Side-chain changes in a nanobody against a bacterial Se/S carrier-like domain

An aspartate stands out at the binding site of this target, a bacterial putative Se/S carrier protein-like domain-containing protein: it lies in a loop, whereas the rest of the site is helical. All structures and binding effects described here are computed rather than measured.

Target sequence: MKTTTKECHSTGSYVAIFLSIHYVLKAEQLLKAGGIPLDVVPVPREISGDCGMAITFAPAQLAEVQSILGAADIAIARIFCKEAEGSYREIPWKEQ

Starting nanobody: DVQLQASGGGSVQAGGSLRLSCVASQNLSVTVIRGWYRQVPGSQRERVALIYRGYIDYAGSVEGRFTISRDNAKNSIYLQMNNLKPEDSAVYYCRAAGRNSYWGQGTQVTVSS

Here is the predicted structure of the unmutated complex.
């Protein structure tokens, strides 16, 4: 198993943060239409002190998530990897 | 490469309706996202409607008045535009976005008050 600053372990999860709940709901519906297994969860306190929702998905889904959201012009504001021990590591992410 | 042919634009009085069509030159994968965009001179192109499998989204300014639909047998998407307003006047473009992004040529919609 290898770890990079740009990727998440197969045992971890991506946590995608959006600009608003409006975008979370749109992204959820769009990704579900694409067959992407996901969960909508509260934004972890370690990431933000504000209430909000995030989308989590398995590392194997990242390329398809990027393709679907990019084609729909839905921007991910920030993305983190939830590590196996429960900590969060921010992943470099280019936004439009 | 995929070519998209948009049609159905024209002039109409406020409150009127138009139906835009966009045919693709070949079958497109179900993973391809289709949509309608519009642009007035001097402004950025704005997304009007998007369709992807069972997901549909509209710009707030057109929700309730415009309807996007898809006919996979005809490789086409449509935009039914009802209760048109002068601010809907623009050049309308269709888009197919998957691994690559393809655009149709525009069709002018002009709404008179």
């Amino acid at each position: 198993m290898k770890t990079t600053t740009k990727e998440c372990h197969s045992t971890g999860s991506y946590v995608a943060i959006f600009l608003s709940i409006h975008y979370v709901l749109k992204a959820e519906q769009l990704l579900k239409a694409g067959g992407i297994p996901l969960d909508v969860v509260p934004v972890p306190r370690e990431i933000s002190g504000d209430c909000g929702m995030a989308i989590t998905f398995a590392p194997a889904q990242l390329a398809e998530v990027q393709s679907i959201l990019g084609a729909a012009d839905i921007a991910i504001a920030r993305i983190f990897c939830k590590e196996a021990e429960g900590s969060y590591r921010e992943i470099p992410w280019k936004e439009q | 490469d995929v070519q998209l042919q948009a049609s159905g634009g024209g002039s109409v009085q406020a409150g009127g309706s138009l139906r835009l069509s966009c045919v693709a030159s070949q079958n497109l994968s179900v993973t391809v996202i289709r949509g309608w965009y519009r642009q007035v001179p001097g402004s950025q192109r704005e997304r009007v409607a998007l369709i992807y499998r069972g997901y549909i989204d509209y710009a707030g300014s057109v929700e309730g008045r415009f309807t996007i639909s898809r006919d996979n047998a005809k490789n086409s998407i449509y935009l039914q535009m009802n209760n048109l307003k002068p601010e809907d006047s623009a050049v309308y473009y269709c888009r197919a976005a998957g691994r690559n992004s393809y655009w149709g040529q525009g069709t002018q919609v002009t709404v008179s008050s």

Numbering is sequential along each chain, not by an antibody scheme. In the starting model, the target's aspartate, Asp73, meets binder Tyr37 and Arg47 from the framework and Arg95 from CDR3, while CDR2 lies across the target helix running from Lys26 to Gly34. Each variant is built on the working design, the best so far, and compared with it. Changes are always in the binder.

The first variant changes tyrosine 55 to glutamate in CDR2 and arginine 95 to valine. Tyr55 rests against target Gln29 and Leu30, while Arg95 forms a salt bridge with Asp73 and a hydrogen bond to the Ala71 backbone. The pair is predicted to weaken binding greatly. No reliable complex emerges, and losing either the ring or the positive charge could be responsible.

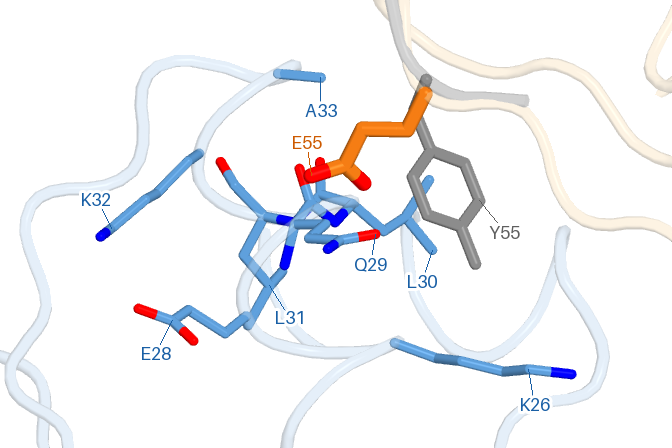
Tyrosine 55 to glutamate, overlaid on the earlier pose near Gln29 and Leu30, with the old side chain gray, the new one orange and target residues blue. In every panel, a dashed line is a polar contact in that particular model; some don't hold up in repeat predictions, and the text doesn't count them.

Tyrosine 55 to histidine is next combined with aspartate 57 to glutamate, also in CDR2, where Asp57 forms a salt bridge with target Lys26. With these changes introduced, predicted affinity falls sharply. The binding mode is uncertain, so it is unclear whether the smaller ring or the longer acid is at fault.

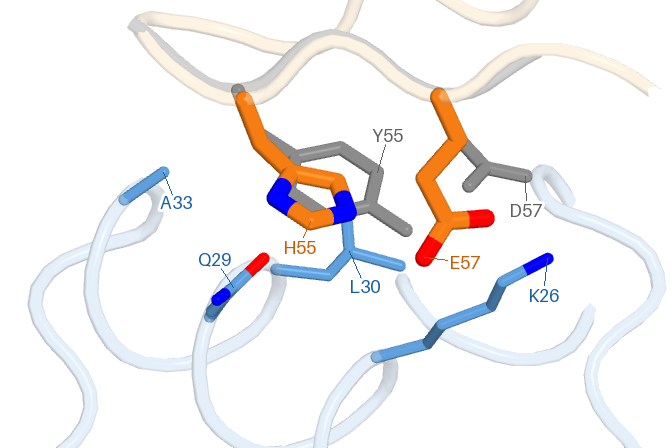
Tyrosine 55 to histidine and aspartate 57 to glutamate, overlaid on the earlier pose near target Lys26, Gln29 and Leu30.

Tyrosine 55 to asparagine accompanies glycine 98 to alanine, at a CDR3 position that only grazes target Ser67. The computed outcome for target engagement is a large loss. The model again finds no dependable placement; a small amide may cover target Leu30 poorly.

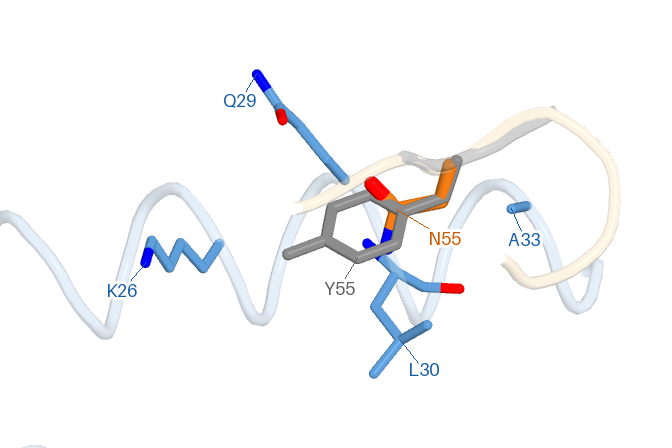
Tyrosine 55 to asparagine, overlaid on the earlier pose near target Gln29 and Leu30.

Tyrosine 55 to asparagine is then paired with alanine 97 to threonine, in CDR3 against target Ala71. This combination greatly weakens modelled binding and gives no trustworthy pose. Removal of Tyr55 is common to the variants so far, which suggests, without isolating it, that its ring matters. The starting nanobody remains the working design.

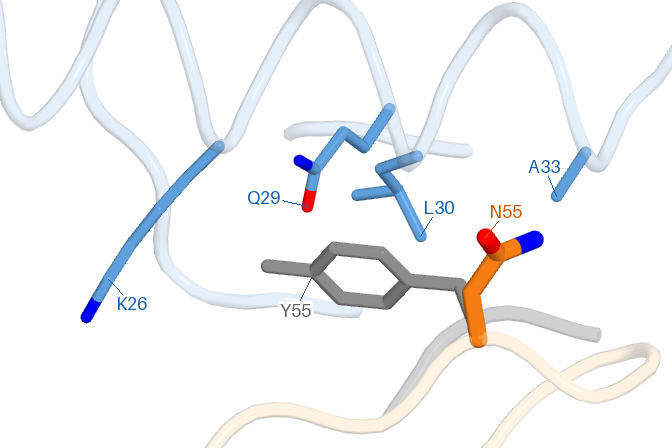
Tyrosine 55 to asparagine, overlaid on the earlier pose beside target Lys26, Gln29, Leu30 and Ala33.

The next variant changes serine 29 to proline in CDR1, tyrosine 52 to phenylalanine in CDR2, and glycine 98 to arginine. Ser29 has no lasting target contact, Tyr52 lies against target Leu30, Ala33, Gly34 and Ile68, and Gly98 brushes Ser67. Predicted affinity rises, and all three changes are carried forward. Pro29 makes no steady contact, and Phe52 covers much the same nonpolar patch. Arg98 gains a salt bridge to target Glu64, hydrogen bonds with Ser67, and packing against Ser67 and Ile68. These contacts are a plausible source of the gain, though the changes are not separated.

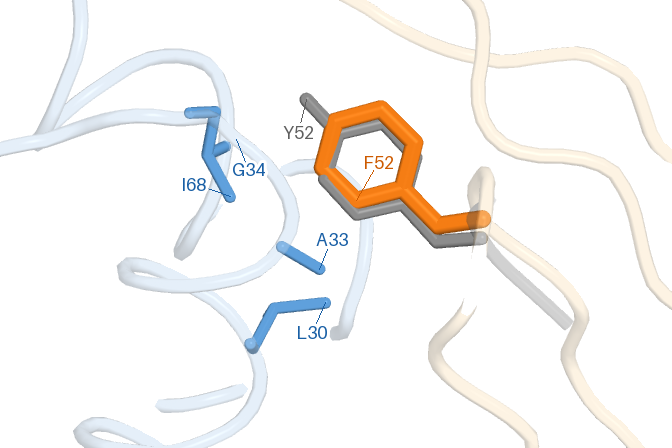
Tyrosine 52 to phenylalanine beside target Leu30, Ala33, Gly34 and Ile68.

Phenylalanine 52 to tyrosine, a reversion on that patch, is combined with arginine 53 to phenylalanine in CDR2. Arg53 touches target Ala33 and hydrogen-bonds to its backbone. The expected outcome is a large loss, and the variant is dropped. It has no reliable pose to explain the result, although Tyr52 is accommodated in the starting complex.

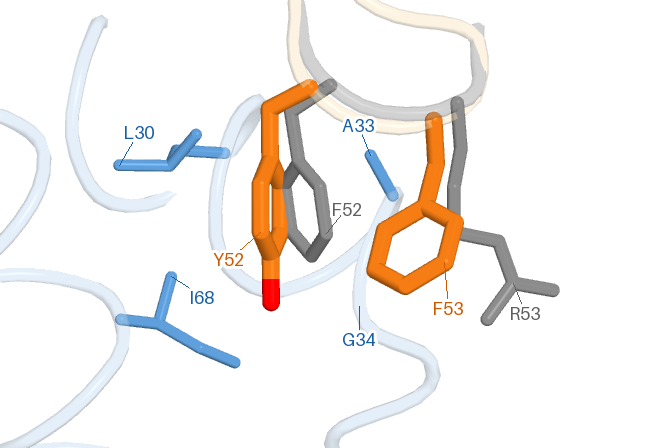
Phenylalanine 52 to tyrosine and arginine 53 to phenylalanine, overlaid on the earlier pose near target Leu30, Ala33 and Gly34.

Arginine 99 to tyrosine replaces a CDR3 residue that only skims target Ala63, Glu64 and Ser67. The change strengthens predicted binding and joins the working design. Tyr99 hydrogen-bonds to Glu64 and rests against Ser67, while Arg98 loses its backbone hydrogen bond to Ser67. The rigid ring probably holds a donor near the acid more steadily than the flexible arginine does.

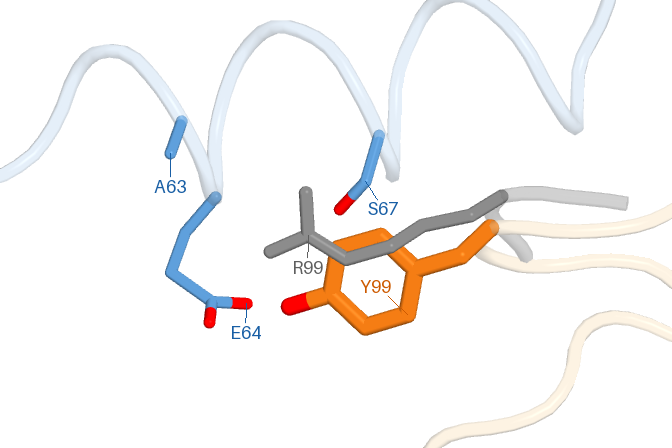
Arginine 99 to tyrosine beside target Ala63, Glu64 and Ser67.

Isoleucine 33 to leucine in CDR1 comes with arginine 95 to lysine and arginine 98 to alanine. Ile33 touches target Ile68 and Ala71, Arg95 holds Ala71 and Asp73, and Arg98 spans Glu64, Ser67 and Ile68. Computed affinity falls steeply, and the changes are discarded. Leu33 shifts to target Ala71 and Ala72, Lys95 preserves the arginine's interactions, and Arg53 gains contact with target Gly34. Ala98, however, scarcely reaches the helix, and Tyr99 loses its bond to Glu64, making position 98 the likeliest cause.

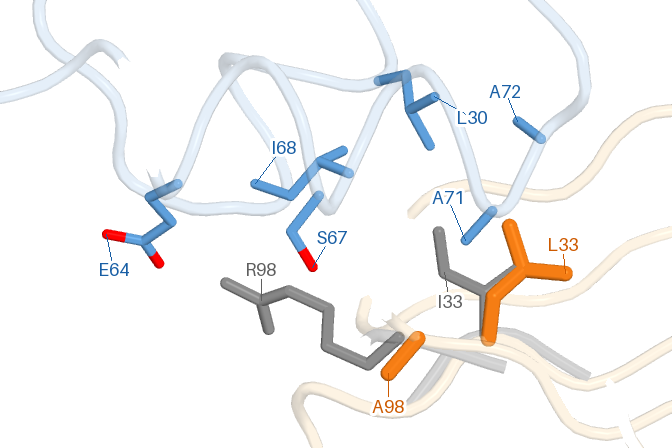
Isoleucine 33 to leucine and arginine 98 to alanine near target Glu64, Ser67, Ile68, Ala71 and Ala72.

Phenylalanine 52 to methionine and arginine 98 to leucine alter the ring over target Leu30, Ala33, Gly34 and Ile68 and the side chain paired with Glu64. The modelled outcome is a large loss, so neither is kept. No credible complex is obtained. Leucine cannot form a salt bridge and methionine lacks a flat face, and either could contribute.

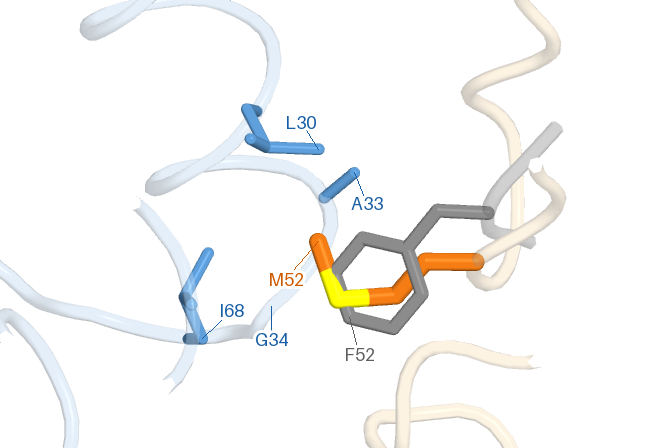
Phenylalanine 52 to methionine beside target Leu30, Ala33, Gly34 and Ile68.

Arginine 95 to histidine alone alters the partner of target Asp73 and the Ala71 backbone. It weakens predicted binding and is set aside. His95 makes only glancing contact with Ala71, probably because it is too short and too rarely charged to maintain those interactions.

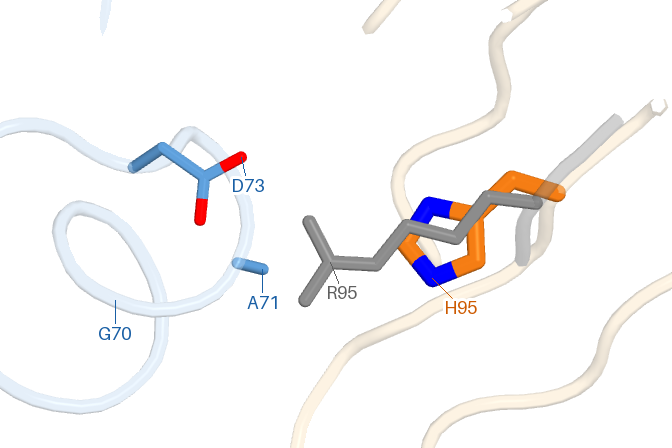
Arginine 95 to histidine near target Gly70, Ala71 and Asp73.

Isoleucine 33 to valine, against target Ile68 and Ala71, is combined with glycine 54 to aspartate, at a CDR2 position without steady target contact. Predicted affinity rises, and both changes enter the working design. Val33 retains only Ala71, and Asp54 does not engage the target, so the contacts do not explain the gain.

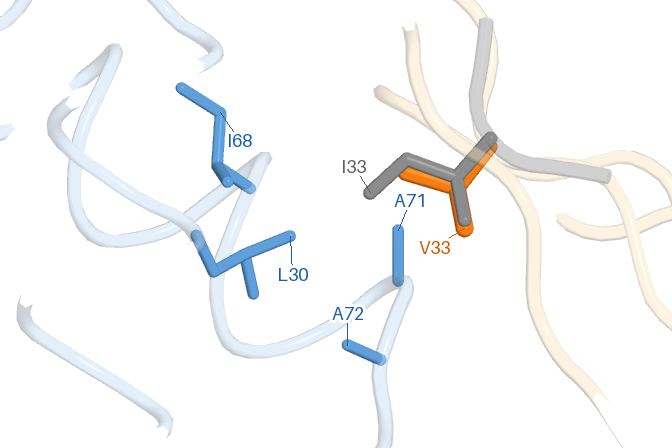
Isoleucine 33 to valine near target Ile68, Ala71 and Ala72.

Leucine 50 to threonine, in CDR2 against target Ala72, accompanies arginine 95 to lysine beside Ala71 and Asp73. The computed outcome is a large loss, and the working design stands. The pose is unresolved. Lys95 reaches Asp73 in an earlier variant, which casts some suspicion on the small, polar threonine, but neither change is isolated.

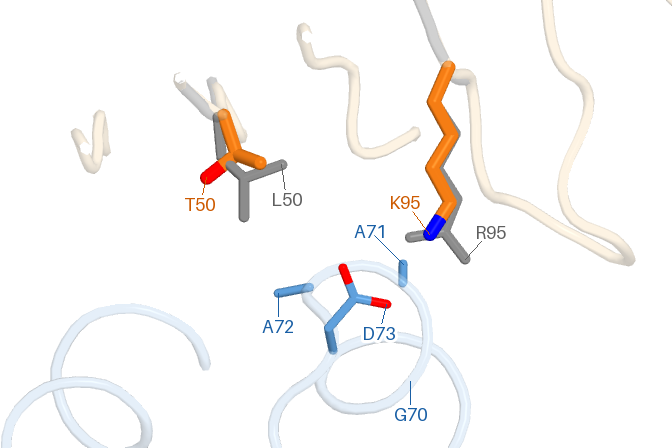
Leucine 50 to threonine and arginine 95 to lysine, overlaid on the earlier pose near target Ala71, Ala72 and Asp73.

Arginine 98 to tyrosine replaces the side chain spanning target Glu64, Ser67 and Ile68. This single change greatly weakens predicted binding and is not retained. Tyr98 only grazes Ser67, and binder Tyr99 loses its bond to Glu64 despite new contacts with target Ala63 and Ser67. Position 98 appears to need arginine's reach and charge, which may also steady its neighbor.

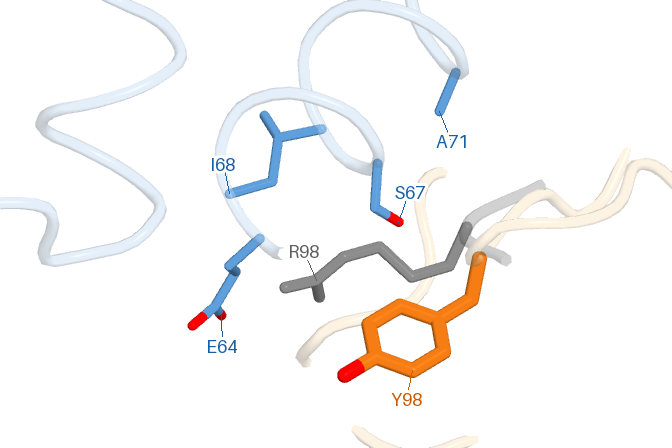
Arginine 98 to tyrosine near target Glu64, Ser67 and Ile68.

Tyrosine 55 to valine, arginine 95 to lysine and alanine 97 to valine together alter contacts with target Gln29, Leu30, Ala71 and Asp73. Modelled affinity falls sharply, and the variant is dropped. The lack of a dependable pose matches the other Tyr55 replacements, although the accompanying changes may contribute.

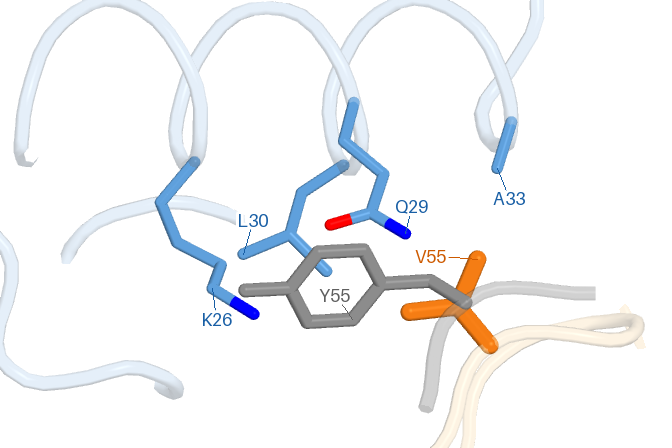
Tyrosine 55 to valine beside target Gln29 and Leu30.

Leucine 50 to isoleucine moves the branch point of the side chain touching target Ala72. The expected outcome is essentially no change, and Leu50 stays. Ile50 has no steady target contact, suggesting that this packing contributes little.

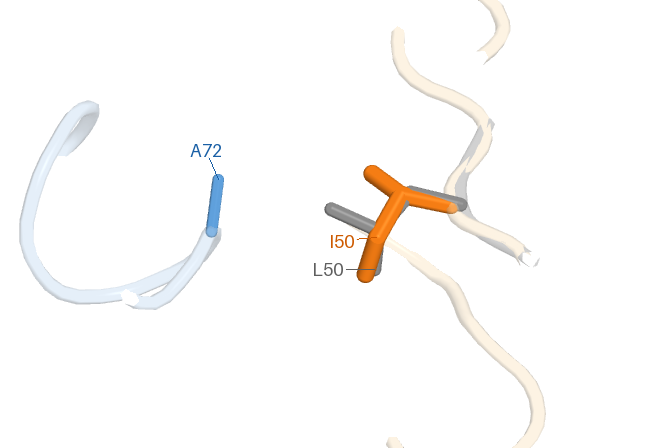
Leucine 50 to isoleucine near target Ala72.

Valine 30 to proline, at a CDR1 position without lasting target contact, is paired with arginine 53 to tyrosine, where Arg53 hydrogen-bonds to the target Ala33 backbone. The pair strengthens predicted binding, and both changes are kept. Tyr53 trades that bond for packing against Ala33 and Gly34, whose small size may let a ring lie close. Pro30 still makes no steady contact but may stiffen the loop, so the credit cannot be assigned.

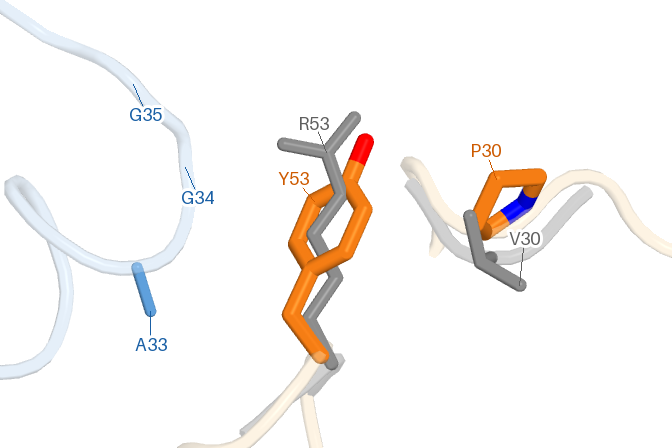
Arginine 53 to tyrosine and valine 30 to proline, with target Ala33, Gly34 and Gly35.

This variant is the best overall, with a confidently modelled interface and predicted binding far better than at the start. It carries Pro29, Pro30, Val33, Phe52, Tyr53, Asp54, Arg98 and Tyr99.

Final nanobody: DVQLQASGGGSVQAGGSLRLSCVASQNLPPTVVRGWYRQVPGSQRERVALIFYDYIDYAGSVEGRFTISRDNAKNSIYLQMNNLKPEDSAVYYCRAARYNSYWGQGTQVTVSS

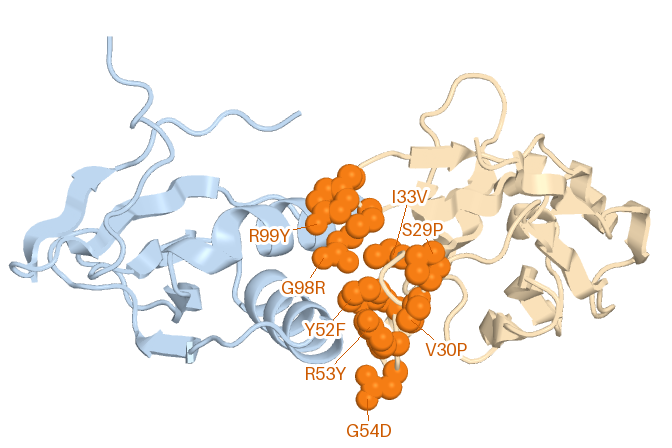
The final complex, with the target pale blue, the binder pale orange and side chains that differ from the start as orange spheres.

The predictions favor a binder that meets both acidic residues of the site with arginine and a tyrosine hydroxyl. Binder Arg98 and Tyr99 engage target Glu64, while Arg95, Arg47 and Tyr37 surround target Asp73. Single changes support Arg98, Tyr99 and Arg95 directly; Arg47 and Tyr37 are never varied. On the other helix, the models favor aromatic rings at binder positions 52, 53 and 55, covering target Gln29, Leu30, Ala33 and Gly34, with binder Asp57 opposite target Lys26, though this evidence comes from combined changes. Compact nonpolar side chains at binder positions 33, 50 and 97 suit target Ala71 and Ala72. The predictions argue most clearly against tyrosine at position 98 and histidine at position 95, and more tentatively against any of the other tested replacements of Arg98 or Tyr55.